Swapping side chains on a minibinder for VPS28

A leucine sits at the end of a helix in the C-terminal domain of human VPS28 (vacuolar protein sorting-associated protein 28 homolog), its greasy side chain flanked in the sequence by an arginine and a glutamate. It marks one end of the site addressed by a 77-residue minibinder.

The target sequence: NLNRCIADVVSLFITVMDKLRLEIRAMDEIQPDLRELMETMHRMSHLPPDFEGRQTVSQWLQTLSGMSASDELDDSQVRQMLFDLESAYNAFNRFLH

The starting binder: DPYDDAERFGDRIFEDLLREFPRLRDIVLRFYRQYRDYVRILRRKRIRDFSVLRDYLRRVYDFLRNLDARLSYEDNN

Folding the sequences together gives this model.
């Protein structure tokens, strides 16, 4: 169901960005949401394959894969991830309109 | 207690959202659960700046309105 996938994607973007704003930044707190976000976007057949959010999420998942479960993103990484996810979220919203 | 106040405010807002967007009930309830999680986090960390809750509610309402409008358009086509 496309509308369900849209809601899941929006919820996951909002969740990760707000976790970062609340200083929840450990690998095991962030990676599961980003993984689910990538999987949900993959299930959206009408989302373009070059949608920037796919690459954004993929690159951060690769960074997280090099971390231990309790390792935390540093301040620079948090700022960059917030910027990247806000940009991807805005692009996703443009896709919906 | 300001965290209890924030939780009661959220209860009122999400009850209103369920009435405004009845066909999006499951989605509204997911956002409500997240709002309550945020209040618990703010309490645990003793954060008194509730701007994250206000900003969250604004984004949720904007999304629900846009999704509901999209569904109304699709129903007419």
């Amino acid at each position: 169901n496309l509308n369900r996938c849209i809601a899941d994607v929006v919820s996951l973007f909002i969740t990760v960005m707000d976790k970062l704003r609340l200083e929840i930044r450990a690998m095991d707190e962030i990676q599961p949401d980003l993984r689910e976000l990538m999987e949900t976007m993959h299930r959206m057949s009408h989302l373009p394959p070059d949608f920037e959010g796919r690459q954004t999420v993929s690159q951060w998942l690769q960074t997280l894969s090099g971390m231990s479960a309790s390792d935390e993103l540093d301040d620079s990484q948090v700022r960059q991830m917030l910027f990247d996810l806000e940009s991807a979220y805005n692009a996703f919203n443009r896709f919906l309109h | 207690d300001p965290y209890d106040d924030a939780e009661r405010f959220g209860d009122r807002i999400f009850e209103d959202l369920l009435r405004e967007f009845p066909r999006l009930r499951d989605i509204v309830l997911r956002f409500y659960r997240q709002y309550r999680d945020y209040v618990r986090i703010l309490r645990r960390k003793r954060i008194r700046d509730f701007s994250v809750l206000r900003d969250y509610l604004r984004r949720v309402y904007d999304f629900l309105r846009n999704l509901d409008a999209r569904l109304s358009y699709e129903d007419n086509n």

All structures and binding effects described here were predicted by computer, and none was measured. A script chose the swaps, and each variant was built on and compared with the best design so far, called the parent.

At the start, the binder's second and third helices lay against the target. Binder residues Y38, I41 and V52 gathered around that leucine, target L22. Toward the other end of the site, binder I27 and F63 both touched target A7.

The first variant combined Q34T, K45V, V52W and R59W, and it ranked worse than the parent. Binder V52 had rested on target L22, and binder R59 had formed a salt bridge with target D18, while the other two positions only grazed the surface. The variant could not be placed reliably. Two bulky tryptophans may have been hard to accommodate, but no single swap could be blamed.

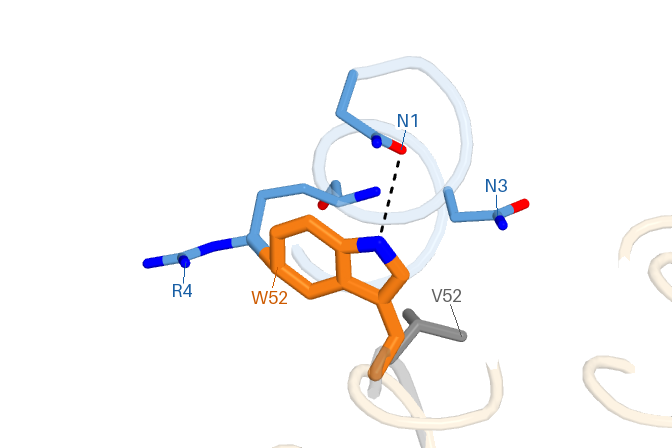
V52W near target N1, N3 and R4, with the old binder laid onto the new pose, the old side chain gray, the new one orange and target residues blue. Throughout, dashed lines are the polar contacts of just the one model drawn; the text goes by what most predictions agree on, which may be fewer bonds.

S72D, in the third helix, left predicted binding about the same. Neither serine nor aspartate held a steady contact with the target. Small shifts elsewhere, including a new salt bridge from binder D26 to target R4, brought no net benefit, and the swap was not kept.

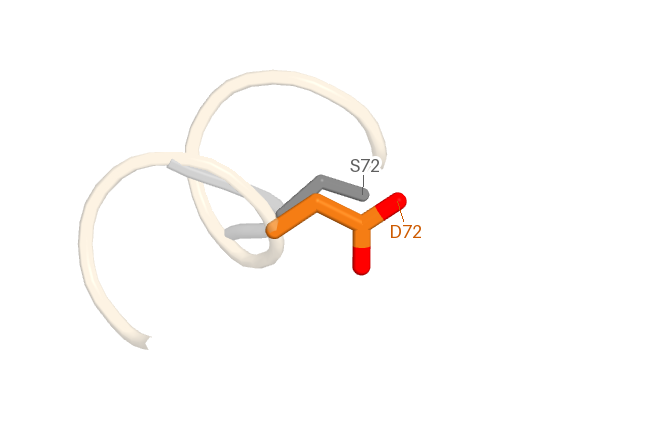
S72D, with no target residue close enough to be drawn.

With R70S, the design scored about level with the parent. The arginine, on the third helix, had made a hydrogen bond to the backbone of target L96, which serine did not replace. That bond may have been worth little, or new contacts from binder R30 to target D8 and S11 may have offset its loss. The parent stayed.

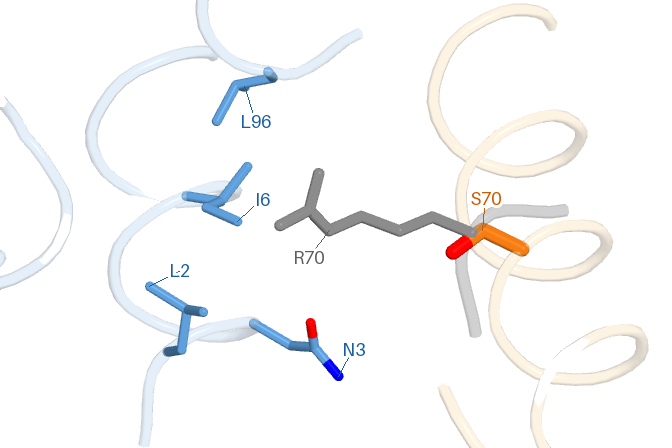
R70S beside target L2, N3, I6 and L96.

R30H, Y38S, F63Y and L71H together were predicted to weaken binding. In the parent, binder R30 had paired with target D8, binder Y38 had touched target D18 and L22, and binder F63 had covered target I6, A7 and V10. The variant had no dependable pose, and with so much of the interface altered, the cause could not be isolated.

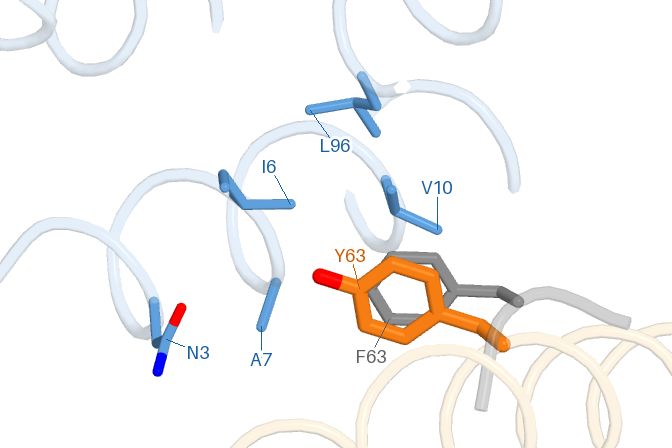
F63Y among target N3, I6, A7, V10 and L96.

R30V, alone in the second helix, ranked worse. Arginine had been in a mixed setting, forming a salt bridge with target D8 while lying near the like charge of target R4. Valine removed both the attraction and the repulsion, and no reliable pose emerged. Its short, branched side chain, which also suits helices poorly, may have offered too little in return.

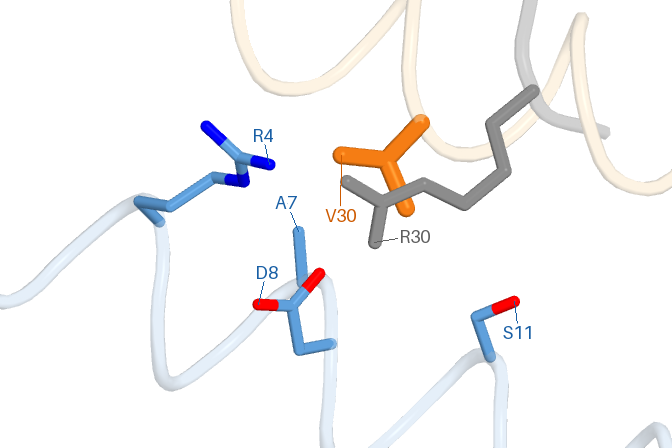
R30V with target R4, A7, D8 and S11.

The next variant carried R30Y, R59E, F63W and N66T, and it scored below the parent. It removed the arginines that had paired with target D8 and D18 and enlarged the ring that had faced target I6, A7 and V10. A glutamate near target D18 could have been repelled, but without a trustworthy pose that remained a guess.

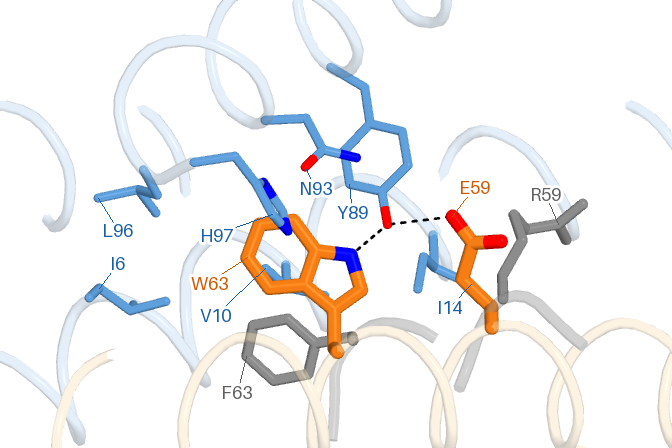
F63W and R59E with target I6, V10, I14, Y89, L96 and H97.

R30M was predicted to bind far more tightly, and it became the new parent. Methionine gave up the salt bridge to target D8, escaped the repulsion from target R4, and settled against target A7 and S11. Since valine had also removed the charge and fared worse, neutrality alone was an unlikely explanation. A longer, flexible side chain probably fitted better over those two small residues.

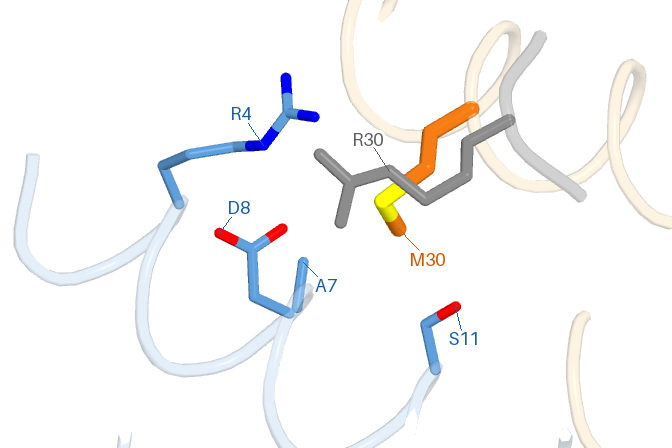
R30M with target R4, A7, D8 and S11.

F63Y, tried by itself on this parent, made predicted binding far weaker. The phenylalanine had reached from the third helix onto the nonpolar patch of target I6, A7 and V10, whereas the tyrosine variant found no convincing placement. Tyrosine adds only a hydroxyl, which suggested that the patch lacked either the room or a hydrogen-bond partner for it.

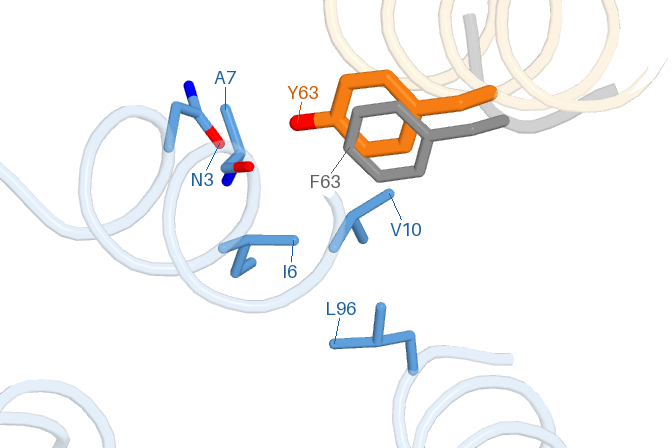
F63Y facing target N3, I6, A7, V10 and L96.

Y35F removed a hydroxyl from the second helix and ranked worse. Neither ring made lasting contact with the target. Elsewhere, binder I27 and M30 lost touch with target A7, while binder K45 gained contact with target L22 and E23. The binder may have shifted, but the contacts gave no direct explanation.

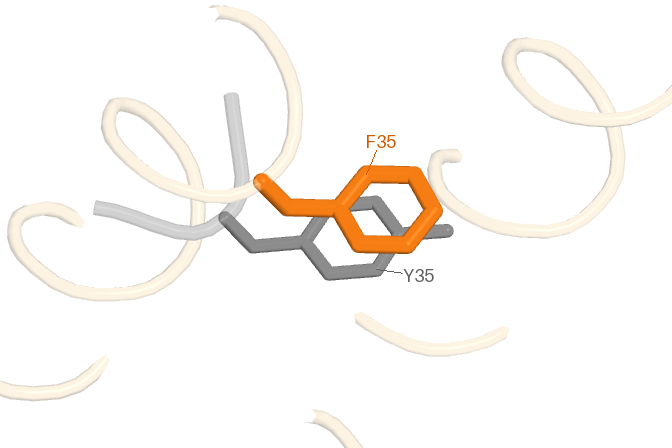
Y35F, with no target residue near enough to be shown.

Predicted binding was stronger with F63L, which was carried forward. Leucine kept the contacts with target A7 and V10 but no longer reached target I6. Binder Q34 gained a hydrogen bond to target T15, binder K45 met target E23, and binder I47 met target L22, although binder M30 drew away from target A7 and S11. The smaller side chain, still nonpolar, may have let the binder settle toward the leucine end of the site.

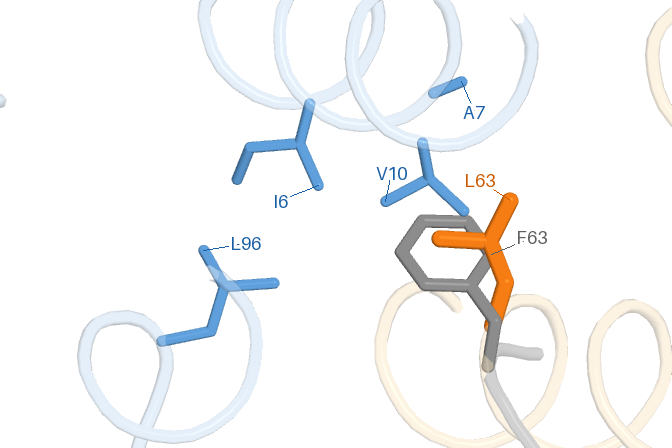
F63L against target I6, A7, V10 and L96.

I47Y, in the loop between the second and third helices, scored below the parent. Isoleucine had touched target L22 and E23, while tyrosine kept only the former. Binder Y38 also lost contact with target L22, and the bond from binder Q34 to target T15 disappeared. The large ring may have disturbed the fit at this end, even though binder M30 regained its earlier contacts.

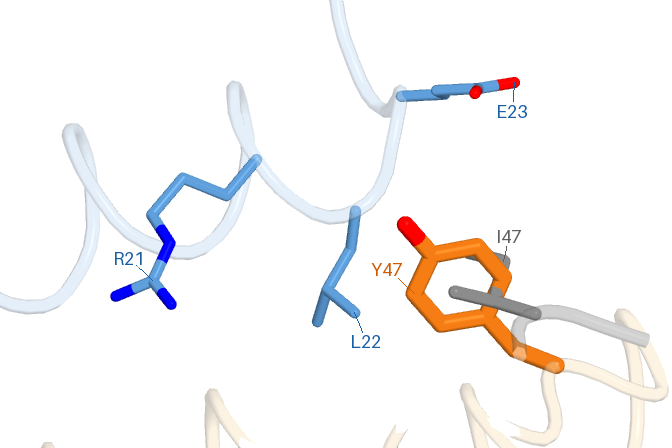
I47Y next to target R21, L22 and E23.

K45S was predicted to weaken binding greatly. The lysine, late in the second helix, had lain against target E23, and serine made no steady contact. Binder I47 also slipped off target L22, and binder V52 off target R21. Lysine's reach probably mattered, and its positive charge near a glutamate may have helped as well.

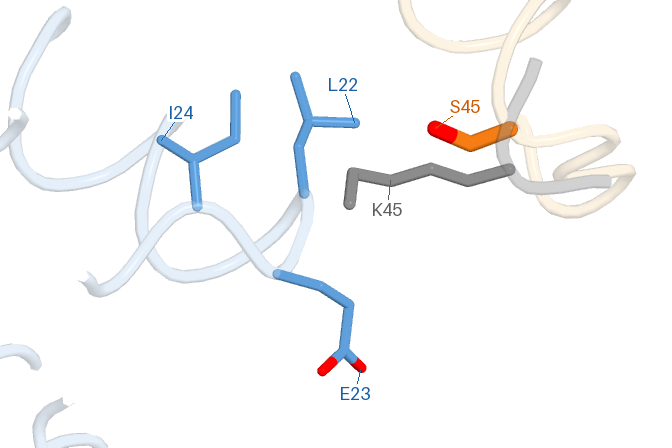
K45S near target L22, E23 and I24.

M30W ranked far worse. In this parent the methionine only brushed target R4 and S11, and tryptophan actually made firmer contact with that serine. Farther away, however, binder K45 left target E23, and binder S51 lost a hydrogen bond to target R21. The rigid ring may have won its local contact at the expense of the wider fit.

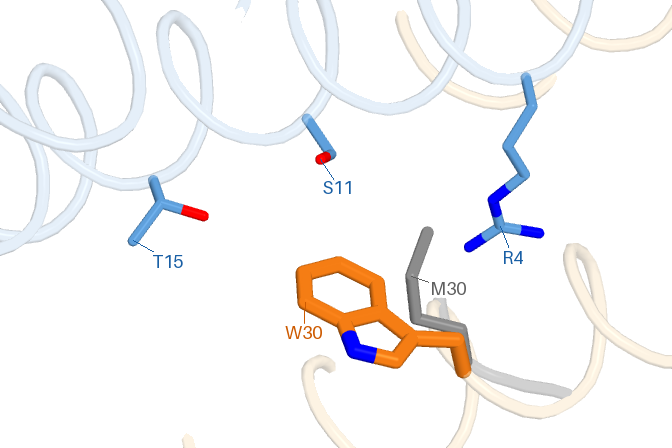
M30W with target R4, S11 and T15.

Y38E, I47M, L63F and E74Q arrived together, and the variant scored above the parent and replaced it. The restored binder F63 reached target I6 again, and binder M30 returned to target A7 and S11. Binder M47 kept the loop's contacts with target L22 and E23, while binder Q74 had no steady partner.

Binder E38 still lay against target D18 and L22, but it traded tyrosine's hydrogen bond to that aspartate for a nearby like charge, normally an unfavorable exchange. The gain belonged to the set as a whole. It did not show that glutamate helped, or that phenylalanine had become preferable to leucine.

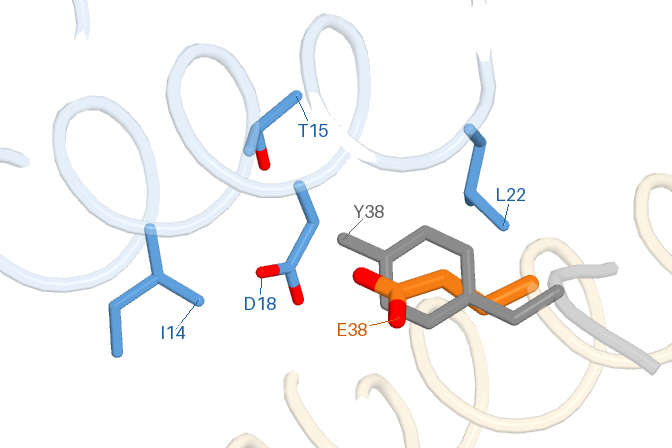
Y38E beside target I14, T15, D18 and L22.

With Q34M, the design was predicted to bind far more weakly. From the second helix, glutamine had made hydrogen bonds to target S11 and T15. Methionine is similar in length but has no amide to pair with those hydroxyls, and the variant lacked a reliable pose. This spot appeared to need a polar partner.

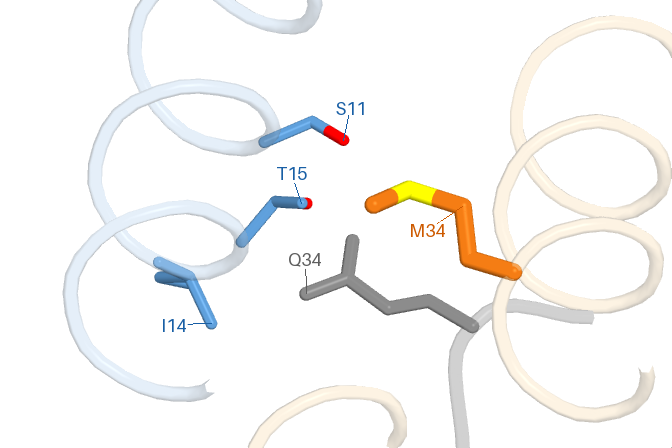
Q34M with target S11, I14 and T15.

A variant with M30R, K45R, V52I and Y56H scored far below the parent. Binder R30 recovered its salt bridge to target D8, along with the like charge of target R4 nearby. Binder R45 only skimmed target L22 and I24, and binder H56 loosened the contact with target I14, while binder I52 kept valine's partners. Undoing R30M plausibly contributed, but the four effects could not be separated.

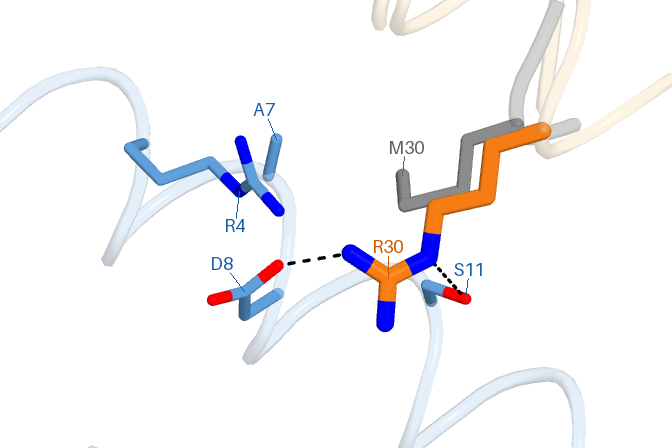
M30R with target R4, A7, D8 and S11.

The best design overall was the one produced by Y38E, I47M, L63F and E74Q. It ranked far better than the start and had a confidently predicted interface. With position 63 back at phenylalanine, its net changes were R30M, Y38E, I47M and E74Q.

Its sequence: DPYDDAERFGDRIFEDLLREFPRLRDIVLMFYRQYRDEVRILRRKRMRDFSVLRDYLRRVYDFLRNLDARLSYQDNN

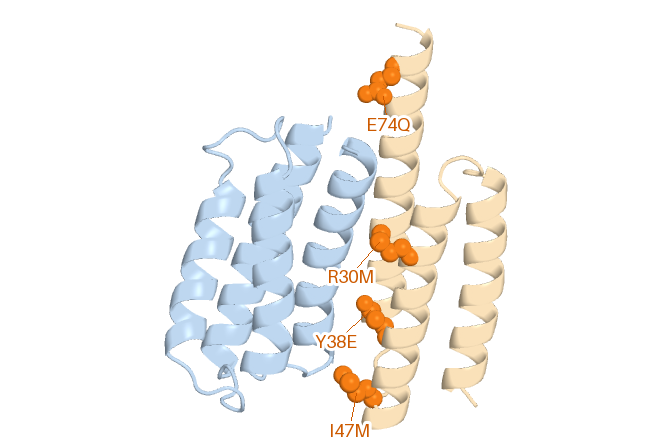
The whole final complex, with the target pale blue, the binder pale orange and side chains that differ from the start as orange spheres.

At the end of the site around target I6, A7 and V10, the predictions favored nonpolar side chains of the right shape. Methionine at binder position 30 gave the largest gain from a single swap, whereas valine and tryptophan each lost to their parents. Binder position 63 accepted leucine or phenylalanine, with tyrosine the one to avoid. In the middle, the preference turned polar, with binder Q34 bonding to target S11 and T15.

Around target L22, E23 and I24, the predictions favored a long lysine over serine at binder position 45, and isoleucine or methionine at 47, where tyrosine fared worse. Binder I41, L42 and V52 added packing on that leucine. Binder Y56 covered target I14, and binder D55 and R59 formed salt bridges with target R21 and E86, though none of these was tested alone. Overall, the modelled target preferred snug packing at both ends and hydrogen bonding between them, without added aromatic bulk at binder positions 30 and 47.